# Shaping a minibinder against a ricin B lectin domain

Target, a ricin B lectin domain-containing protein from Aspergillus: MAAPLNDFNGPGLYLIQVQHSKKYLDLDDSKKANHTKVQQWGSRKHHEDQKWVVAAAGRDEYLILADKAGTYLTAPEKDREPATGNLTSPTDKHVRWKFVYAEDGAYFIHSVAHPNSVLDVKGISQEDGAPVLVFPLNKQKNQQWKLVPTK

Starting minibinder, 72 residues: MAEKVIKAIDDVIALLKKMKDKESKKLIKLLKKIKKEIEKDEGNIKKLLESGLLDIQDPNEKGEYQVGVNVR

A model of the two together, with the target as the first chain:
Amino acid sequence: MAAPLNDFNGPGLYLIQVQHSKKYLDLDDSKKANHTKVQQWGSRKHHEDQKWVVAAAGRDEYLILADKAGTYLTAPEKDREPATGNLTSPTDKHVRWKFVYAEDGAYFIHSVAHPNSVLDVKGISQEDGAPVLVFPLNKQKNQQWKLVPTK
Amino acid sequence: MAEKVIKAIDDVIALLKKMKDKESKKLIKLLKKIKKEIEKDEGNIKKLLESGLLDIQDPNEKGEYQVGVNVR
């Protein structure tokens, strides 16, 4: 079973689109404060809060940084809780992620800090502002993300 | 609560059956085992949660549950 063509070709600047709702990983108002909410949100003008720098960090791990805020997508201390934006060490396992191919050009985004868990839009919600958790892999569409290059 | 958890498990099993890879087959086997334990005795939900074998998200805006199981 060959993976479909998609634009994820390693490090770059991406929109990160969840496949159940087609909404985007979004840092609330691009705030720089630690524990800033990470959510799904529909397309914003110019995707201002929805652009993420994906950088290779070694060992097939990646850092995912908010383009505007410069903070890290960070897994929570406890599994099953929301991911947030934080300024922290790039060597912290909570800011490290792995991409595993799912289907239809989309990926599961695995937490290194919580190896059985992936980014998951809470409750398979269709709503803007729904939080994004780390939650055990069940392969549903709210755990599947397309990385869409922006340049 | 037990009926809605069982429905959530069934929904995940249905999706996993379409995927046909090794990990999905392992998840199906585990989910079926968990479903059987819940059907046997609804009190087993608490035991499964405490053991960490089953995870449940708070219900969404429609009162629906999402479930996860640990593969390791």

The target site combined strands and loops, mixing nonpolar residues such as Leu133, Phe135 and Pro136 with polar and charged ones such as Arg80, Glu103, Asp120, Lys139 and Gln140. Every structure and outcome here reflects a computed view of the interface, not a laboratory measurement.

Each candidate was compared with its parent sequence, the best design up to that point. The first parent, the starting design, had no reliably predicted position on the target.

## 1. Binder position 66

Methionine in place of Gln66 was expected to leave the complex about as strong as before. The new loop side chain lay against target Gly123 and Ile124, but this brought no clear advantage and was not kept.

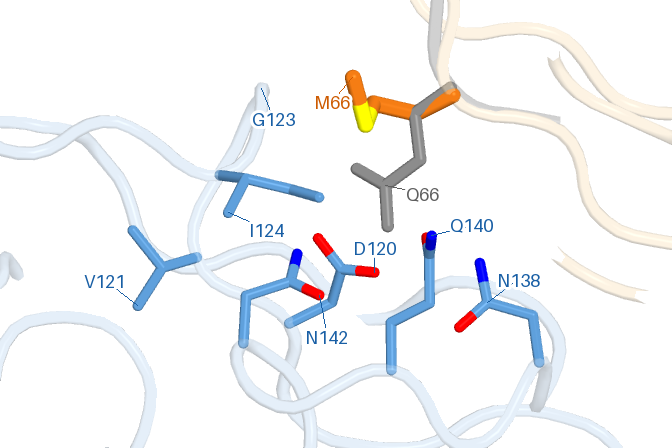
Methionine (orange) in place of Gln66 (gray), with target residues including Gly123 and Ile124 in blue. In every panel, a dashed line is a polar contact in that particular model; a bond that most other predictions lack is treated as absent in the text.

## 2. Binder position 12

With methionine in place of Val12, the candidate underperformed the parent sequence in prediction. Neither version of the first helix gave a dependable binding geometry, so no contact explained the decline.

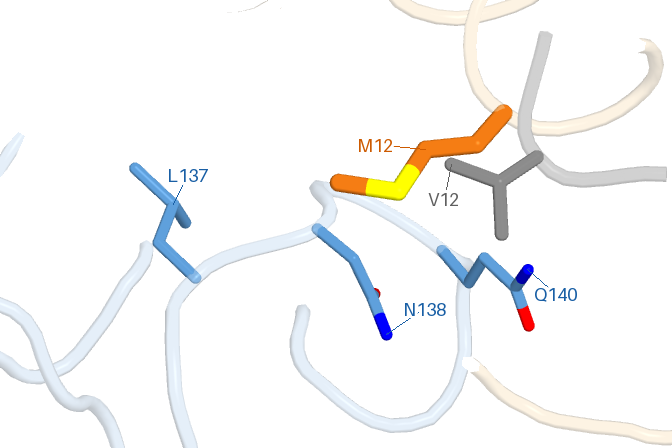
Methionine in place of Val12, with target Leu137, Asn138 and Gln140.

## 3. Binder position 66

Histidine in place of Gln66 meant, in short, little change in predicted binding. Unlike methionine, it left the binder's placement uncertain, and the parent sequence stood.

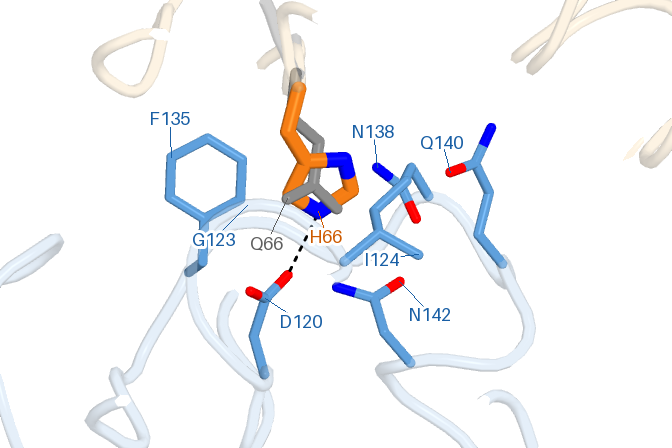
Histidine in place of Gln66, with target Gly123, Ile124 and Phe135.

## 4. Binder position 66

Proline in place of Gln66 compromised predicted affinity. There were no trustworthy contacts to compare, but proline may have restricted a loop backbone that accommodated glutamine, methionine and histidine.

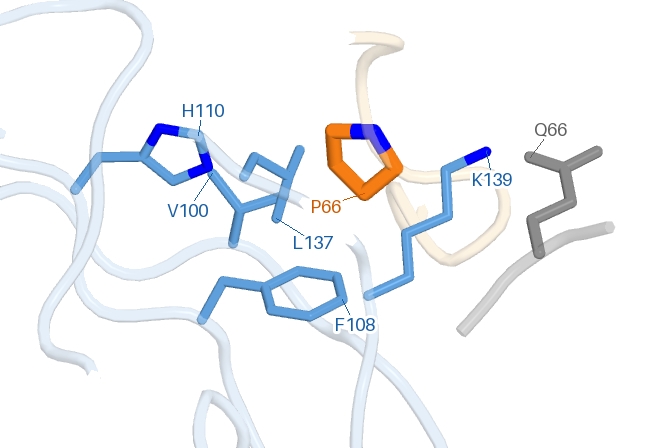
Proline in place of Gln66, the old binder laid onto the new pose, with target Phe108, His110 and Leu137.

## 5. Binder position 72

The binder received lysine in place of Arg72, and its modelled grip stayed much as it was. The change preserved the terminal residue's positive charge, left placement unresolved and was not adopted.

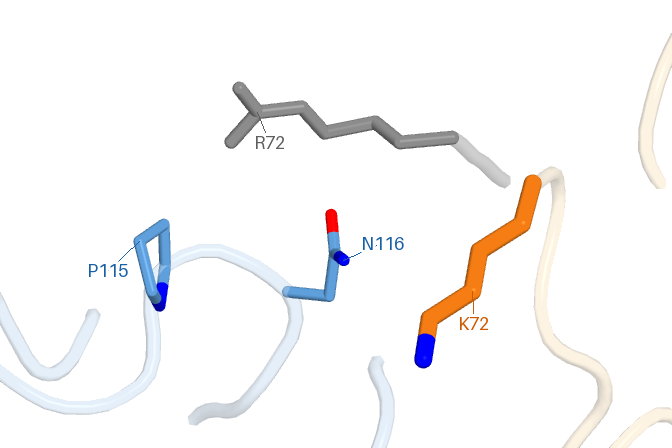
Lysine in place of Arg72, with target Pro115 and Asn116.

## 6. Binder position 23

Arginine in place of Glu23 was expected to weaken the complex. This reversed a charge in the second helix, but with neither design reliably placed, an electrostatic cause could only be conjectured.

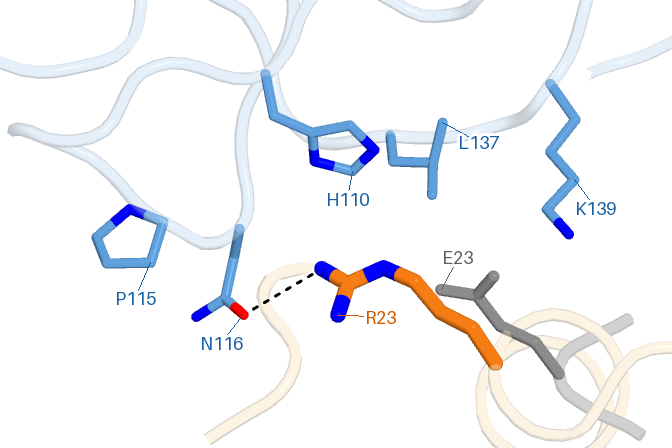
Arginine in place of Glu23, with target Asn116, Leu137 and Lys139.

## 7. Binder position 55

The candidate with alanine in place of Asp55 was predicted to outperform the parent sequence. The binder now took a defined position, with Ala55, in its first strand, nestled against target Arg80, Phe135 and Pro136. A methyl group probably suited this largely nonpolar patch better than a carboxylate, which is costly to strip of water. This candidate became the parent sequence.

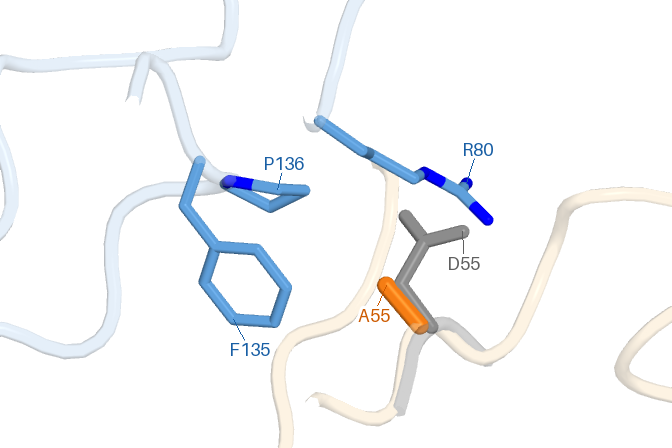
Alanine in place of Asp55, with target Arg80, Phe135 and Pro136.

## 8. Binder position 61

For glycine in place of Glu61, the forecast was worse binding. The loop glutamate had sat near the like-charged target Glu127, yet removing it left the binder without a settled position. That contact did not explain the result; added loop flexibility might have been responsible.

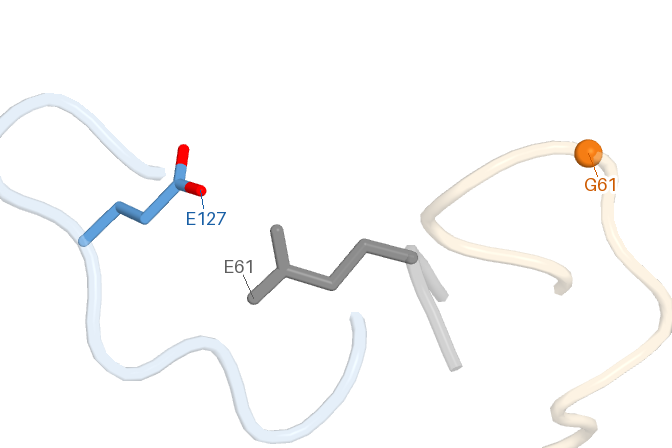
Glycine in place of Glu61, laid onto the parent's pose, with target Glu127.

## 9. Binder positions 16 and 54

Aspartate in place of Leu16 and alanine in place of Leu54 together severely compromised predicted affinity. Leu16, in the first helix, had rested against target Lys139, while Leu54, in the first strand, had made a backbone hydrogen bond to target Arg80. No reliable arrangement remained, and either change could have been at fault.

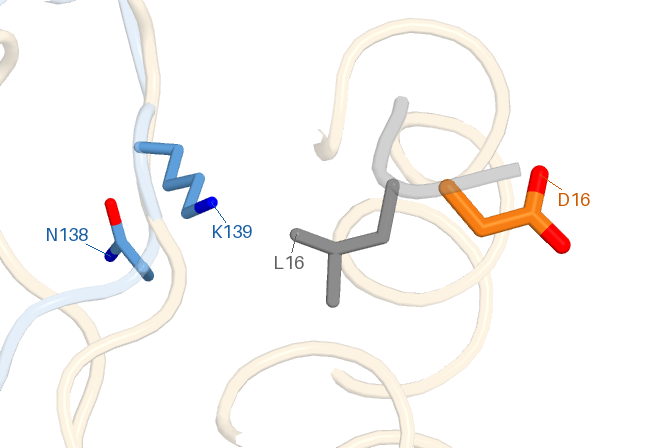
Aspartate in place of Leu16, laid onto the parent's pose, with target Asn138 and Lys139.

## 10. Binder positions 15 and 54

The binder received valine in place of Leu15 and proline in place of Leu54. Its modelled grip loosened greatly, and its placement became uncertain. Helical Leu15 had leaned on target Gln140, and the Leu54 backbone had bonded to target Arg80. Valine is a poorer helix former and proline can disrupt strand hydrogen bonding, but their effects were not separated.

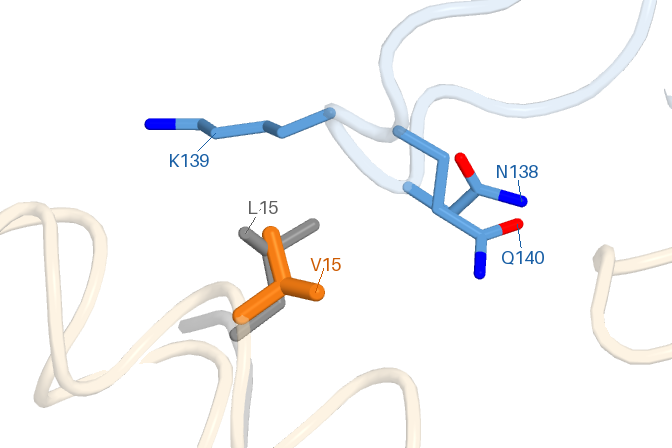
Valine in place of Leu15, laid onto the parent's pose, with target Asn138, Lys139 and Gln140.

## 11. Binder position 27

Glutamate in place of Leu27 was expected to weaken the complex. The leucine, in the second helix, had only grazed target Leu137 and Lys139, yet the candidate could not be placed with confidence. Leucine may have helped support the binder's own fold.

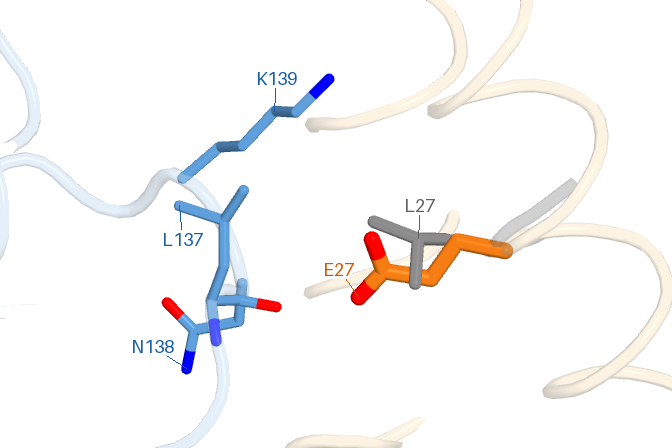
Glutamate in place of Leu27, with target Leu137, Asn138 and Lys139.

## 12. Binder positions 15 and 49

With histidine in place of Leu15 and isoleucine in place of Leu49, the candidate far outperformed the parent sequence in prediction. His15 kept leucine's contact with target Gln140, while also lying against target Lys139 and hydrogen bonding to its backbone. Elsewhere, binder Met19 met target Glu103, and binder Gln57 met target Lys122.

Position 49, in the third helix, had no consistent target contact before or after. The contacts thus pointed toward histidine, although neither change was tested alone. Both were carried forward.

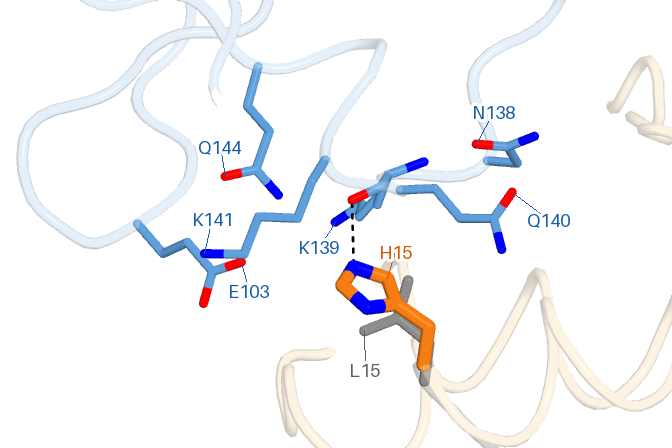
Histidine in place of Leu15, with target Glu103, Lys139 and Gln140.

## 13. Binder position 21

Leucine in place of Asp21 meant, in short, much worse predicted binding. The loop aspartate had formed a salt bridge with target Lys139, which leucine merely brushed, and binder Glu23 also lost its packing against that lysine. A negative charge here apparently helped secure the surrounding contacts.

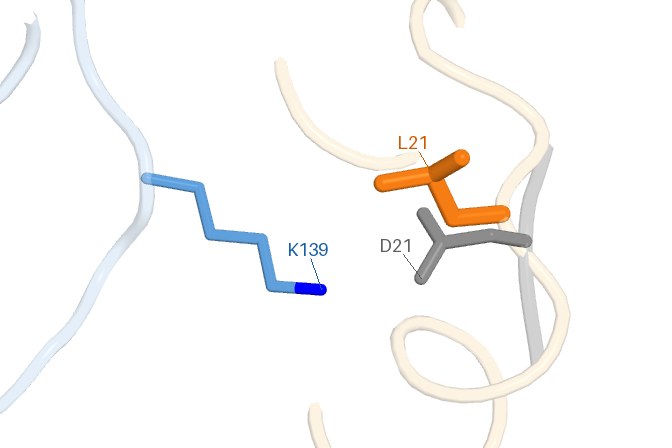
Leucine in place of Asp21, with target Lys139.

## 14. Binder position 54

Isoleucine in place of Leu54 sharply compromised predicted affinity. Both residues made only glancing contact with target Arg80, so the interface offered no explanation. Leucine's particular shape may have mattered within the binder, consistent with the declines that accompanied alanine and proline.

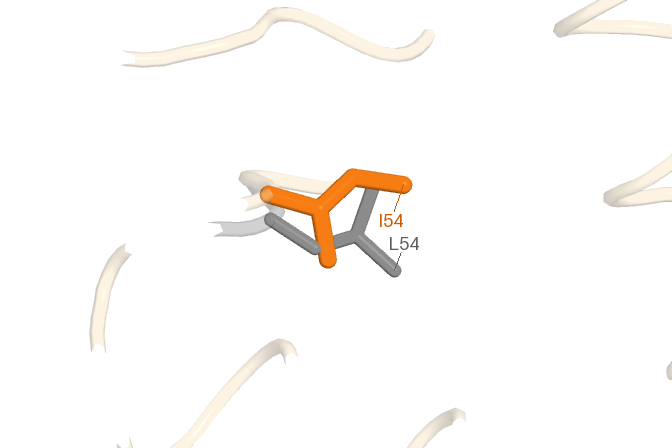
Isoleucine in place of Leu54, with no target residue near enough to be drawn.

## 15. Binder positions 54 and 61

The binder received tyrosine in place of Leu54 and glutamine in place of Glu61, and its computed grip loosened greatly. Leu54 had scarcely reached target Arg80, and Glu61 had lain near target Glu127; afterward, no dependable geometry emerged. Position 54 was the likelier cause, given its earlier sensitivity, but glutamine's own effect remained unknown.

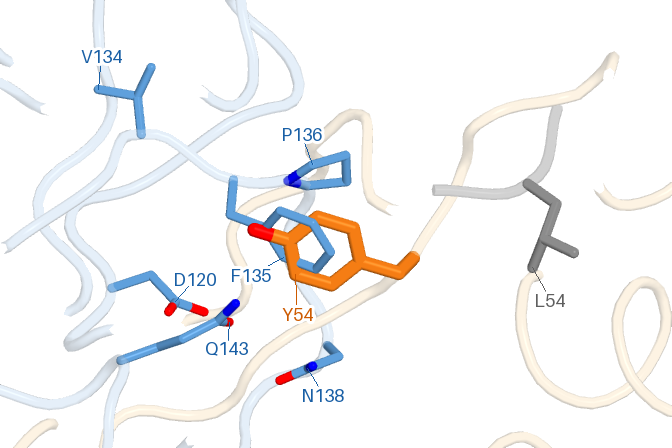
Tyrosine in place of Leu54, laid onto the parent's pose, with target Phe135, Pro136 and Asn138.

## 16. Binder position 67

Glutamine in place of Val67 was expected to weaken the complex greatly. Val67, in the second strand, had made a backbone hydrogen bond to target Asn138, whereas the candidate lacked a settled position. Glutamine offers the same backbone groups, so valine's nonpolar, strand-favoring side chain may have held them in alignment.

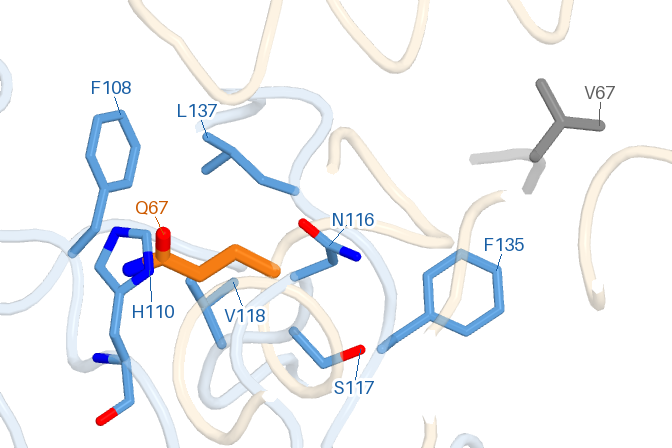
Glutamine in place of Val67, laid onto the parent's pose, with target Phe108, Phe135 and Leu137.

## 17. Binder position 57

The candidate with arginine in place of Gln57 was predicted to fall far short of the parent sequence. The loop glutamine had hydrogen bonded to target Asp120 and the Gly123 backbone while touching Lys122, Leu133 and Phe135. Arginine retained contact with Leu133 and Phe135 but bonded instead to the backbone of target Arg80, perhaps because it was too long for glutamine's niche. New contacts from binder Gln66 to target Gly123 and Phe135 did not compensate.

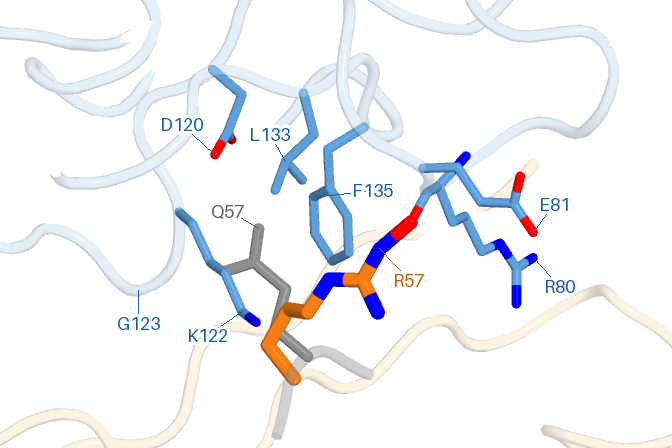
Arginine in place of Gln57, with target Arg80, Asp120, Gly123, Leu133 and Phe135.

## 18. Binder position 15

For glutamine in place of His15, the forecast was better binding. Glutamine preserved the packing against target Lys139 and Gln140 and the bond to the Lys139 backbone, and added a hydrogen bond to target Glu103. Its flexible amide probably reached both partners more readily than histidine's ring could. Binder Val12 and Met19 gained contacts with target Gln140 and Ala102, respectively, while binder Gln57 lost touch with target Lys122. The change was carried forward.

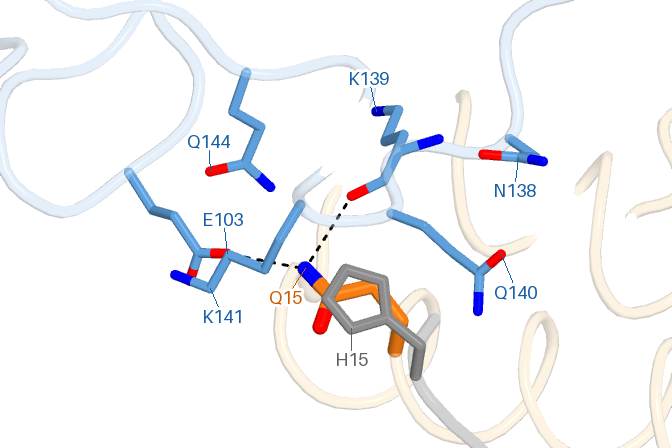
Glutamine in place of His15, with target Glu103, Lys139 and Gln140.

## 19. Binder positions 23 and 57

Glycine in place of Glu23 and tyrosine in place of Gln57 severely compromised predicted affinity. The changes removed Glu23's salt bridge to target Lys139 and Gln57's hydrogen bonds to target Asp120 and Gly123, and placement became unreliable. Glycine may also have destabilized the second helix, and tyrosine may have been too bulky, but blame could not be apportioned.

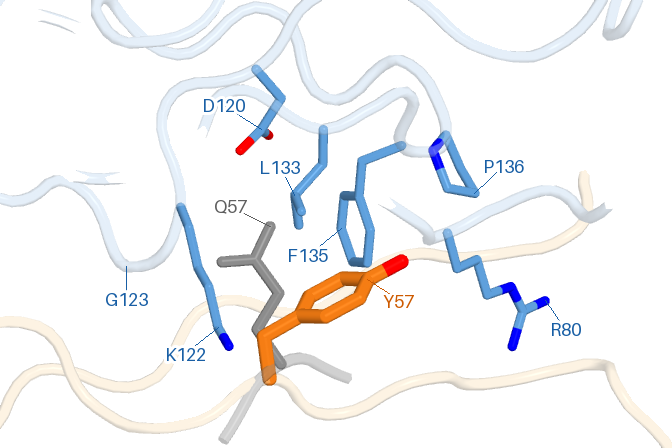
Tyrosine in place of Gln57, laid onto the parent's pose, with target Asp120, Gly123 and Phe135.

## The resulting design and what the target favors

Candidate 18 was the best design overall: MAEKVIKAIDDVIAQLKKMKDKESKKLIKLLKKIKKEIEKDEGNIKKLIESGLLAIQDPNEKGEYQVGVNVR

It carried glutamine in place of Leu15, isoleucine in place of Leu49 and alanine in place of Asp55. It was predicted to bind far better than the starting design, through a confidently modelled interface.

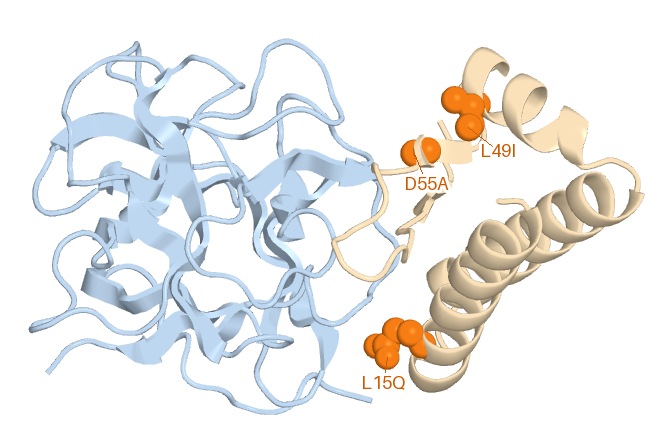
The final complex, with the target pale blue, the binder pale orange and side chains that differ from the start as orange spheres.

The predictions favored a binder that surrounded target Lys139, with salt bridges from acidic Asp21 and Glu23, a hydrogen bond from Ser24, and nonpolar packing from Leu16 and Met19. At binder position 15 they preferred glutamine, which linked target Glu103 and the Lys139 backbone.

Around target Phe135, they favored small, nonpolar alanine at binder position 55 and glutamine at 57, bonded to target Asp120 and the Gly123 backbone. They also favored keeping binder Val67, whose backbone engaged target Asn138.

The changes to avoid, by these predictions, were removing the acids beside target Lys139, enlarging binder residue 57, and placing aspartate at 55, proline at 66 or glutamine at 67. Binder Leu27, Leu54 and Glu61 also fared better than the replacements tried, so a faint or seemingly unfavorable contact was no assurance that a residue could be changed freely.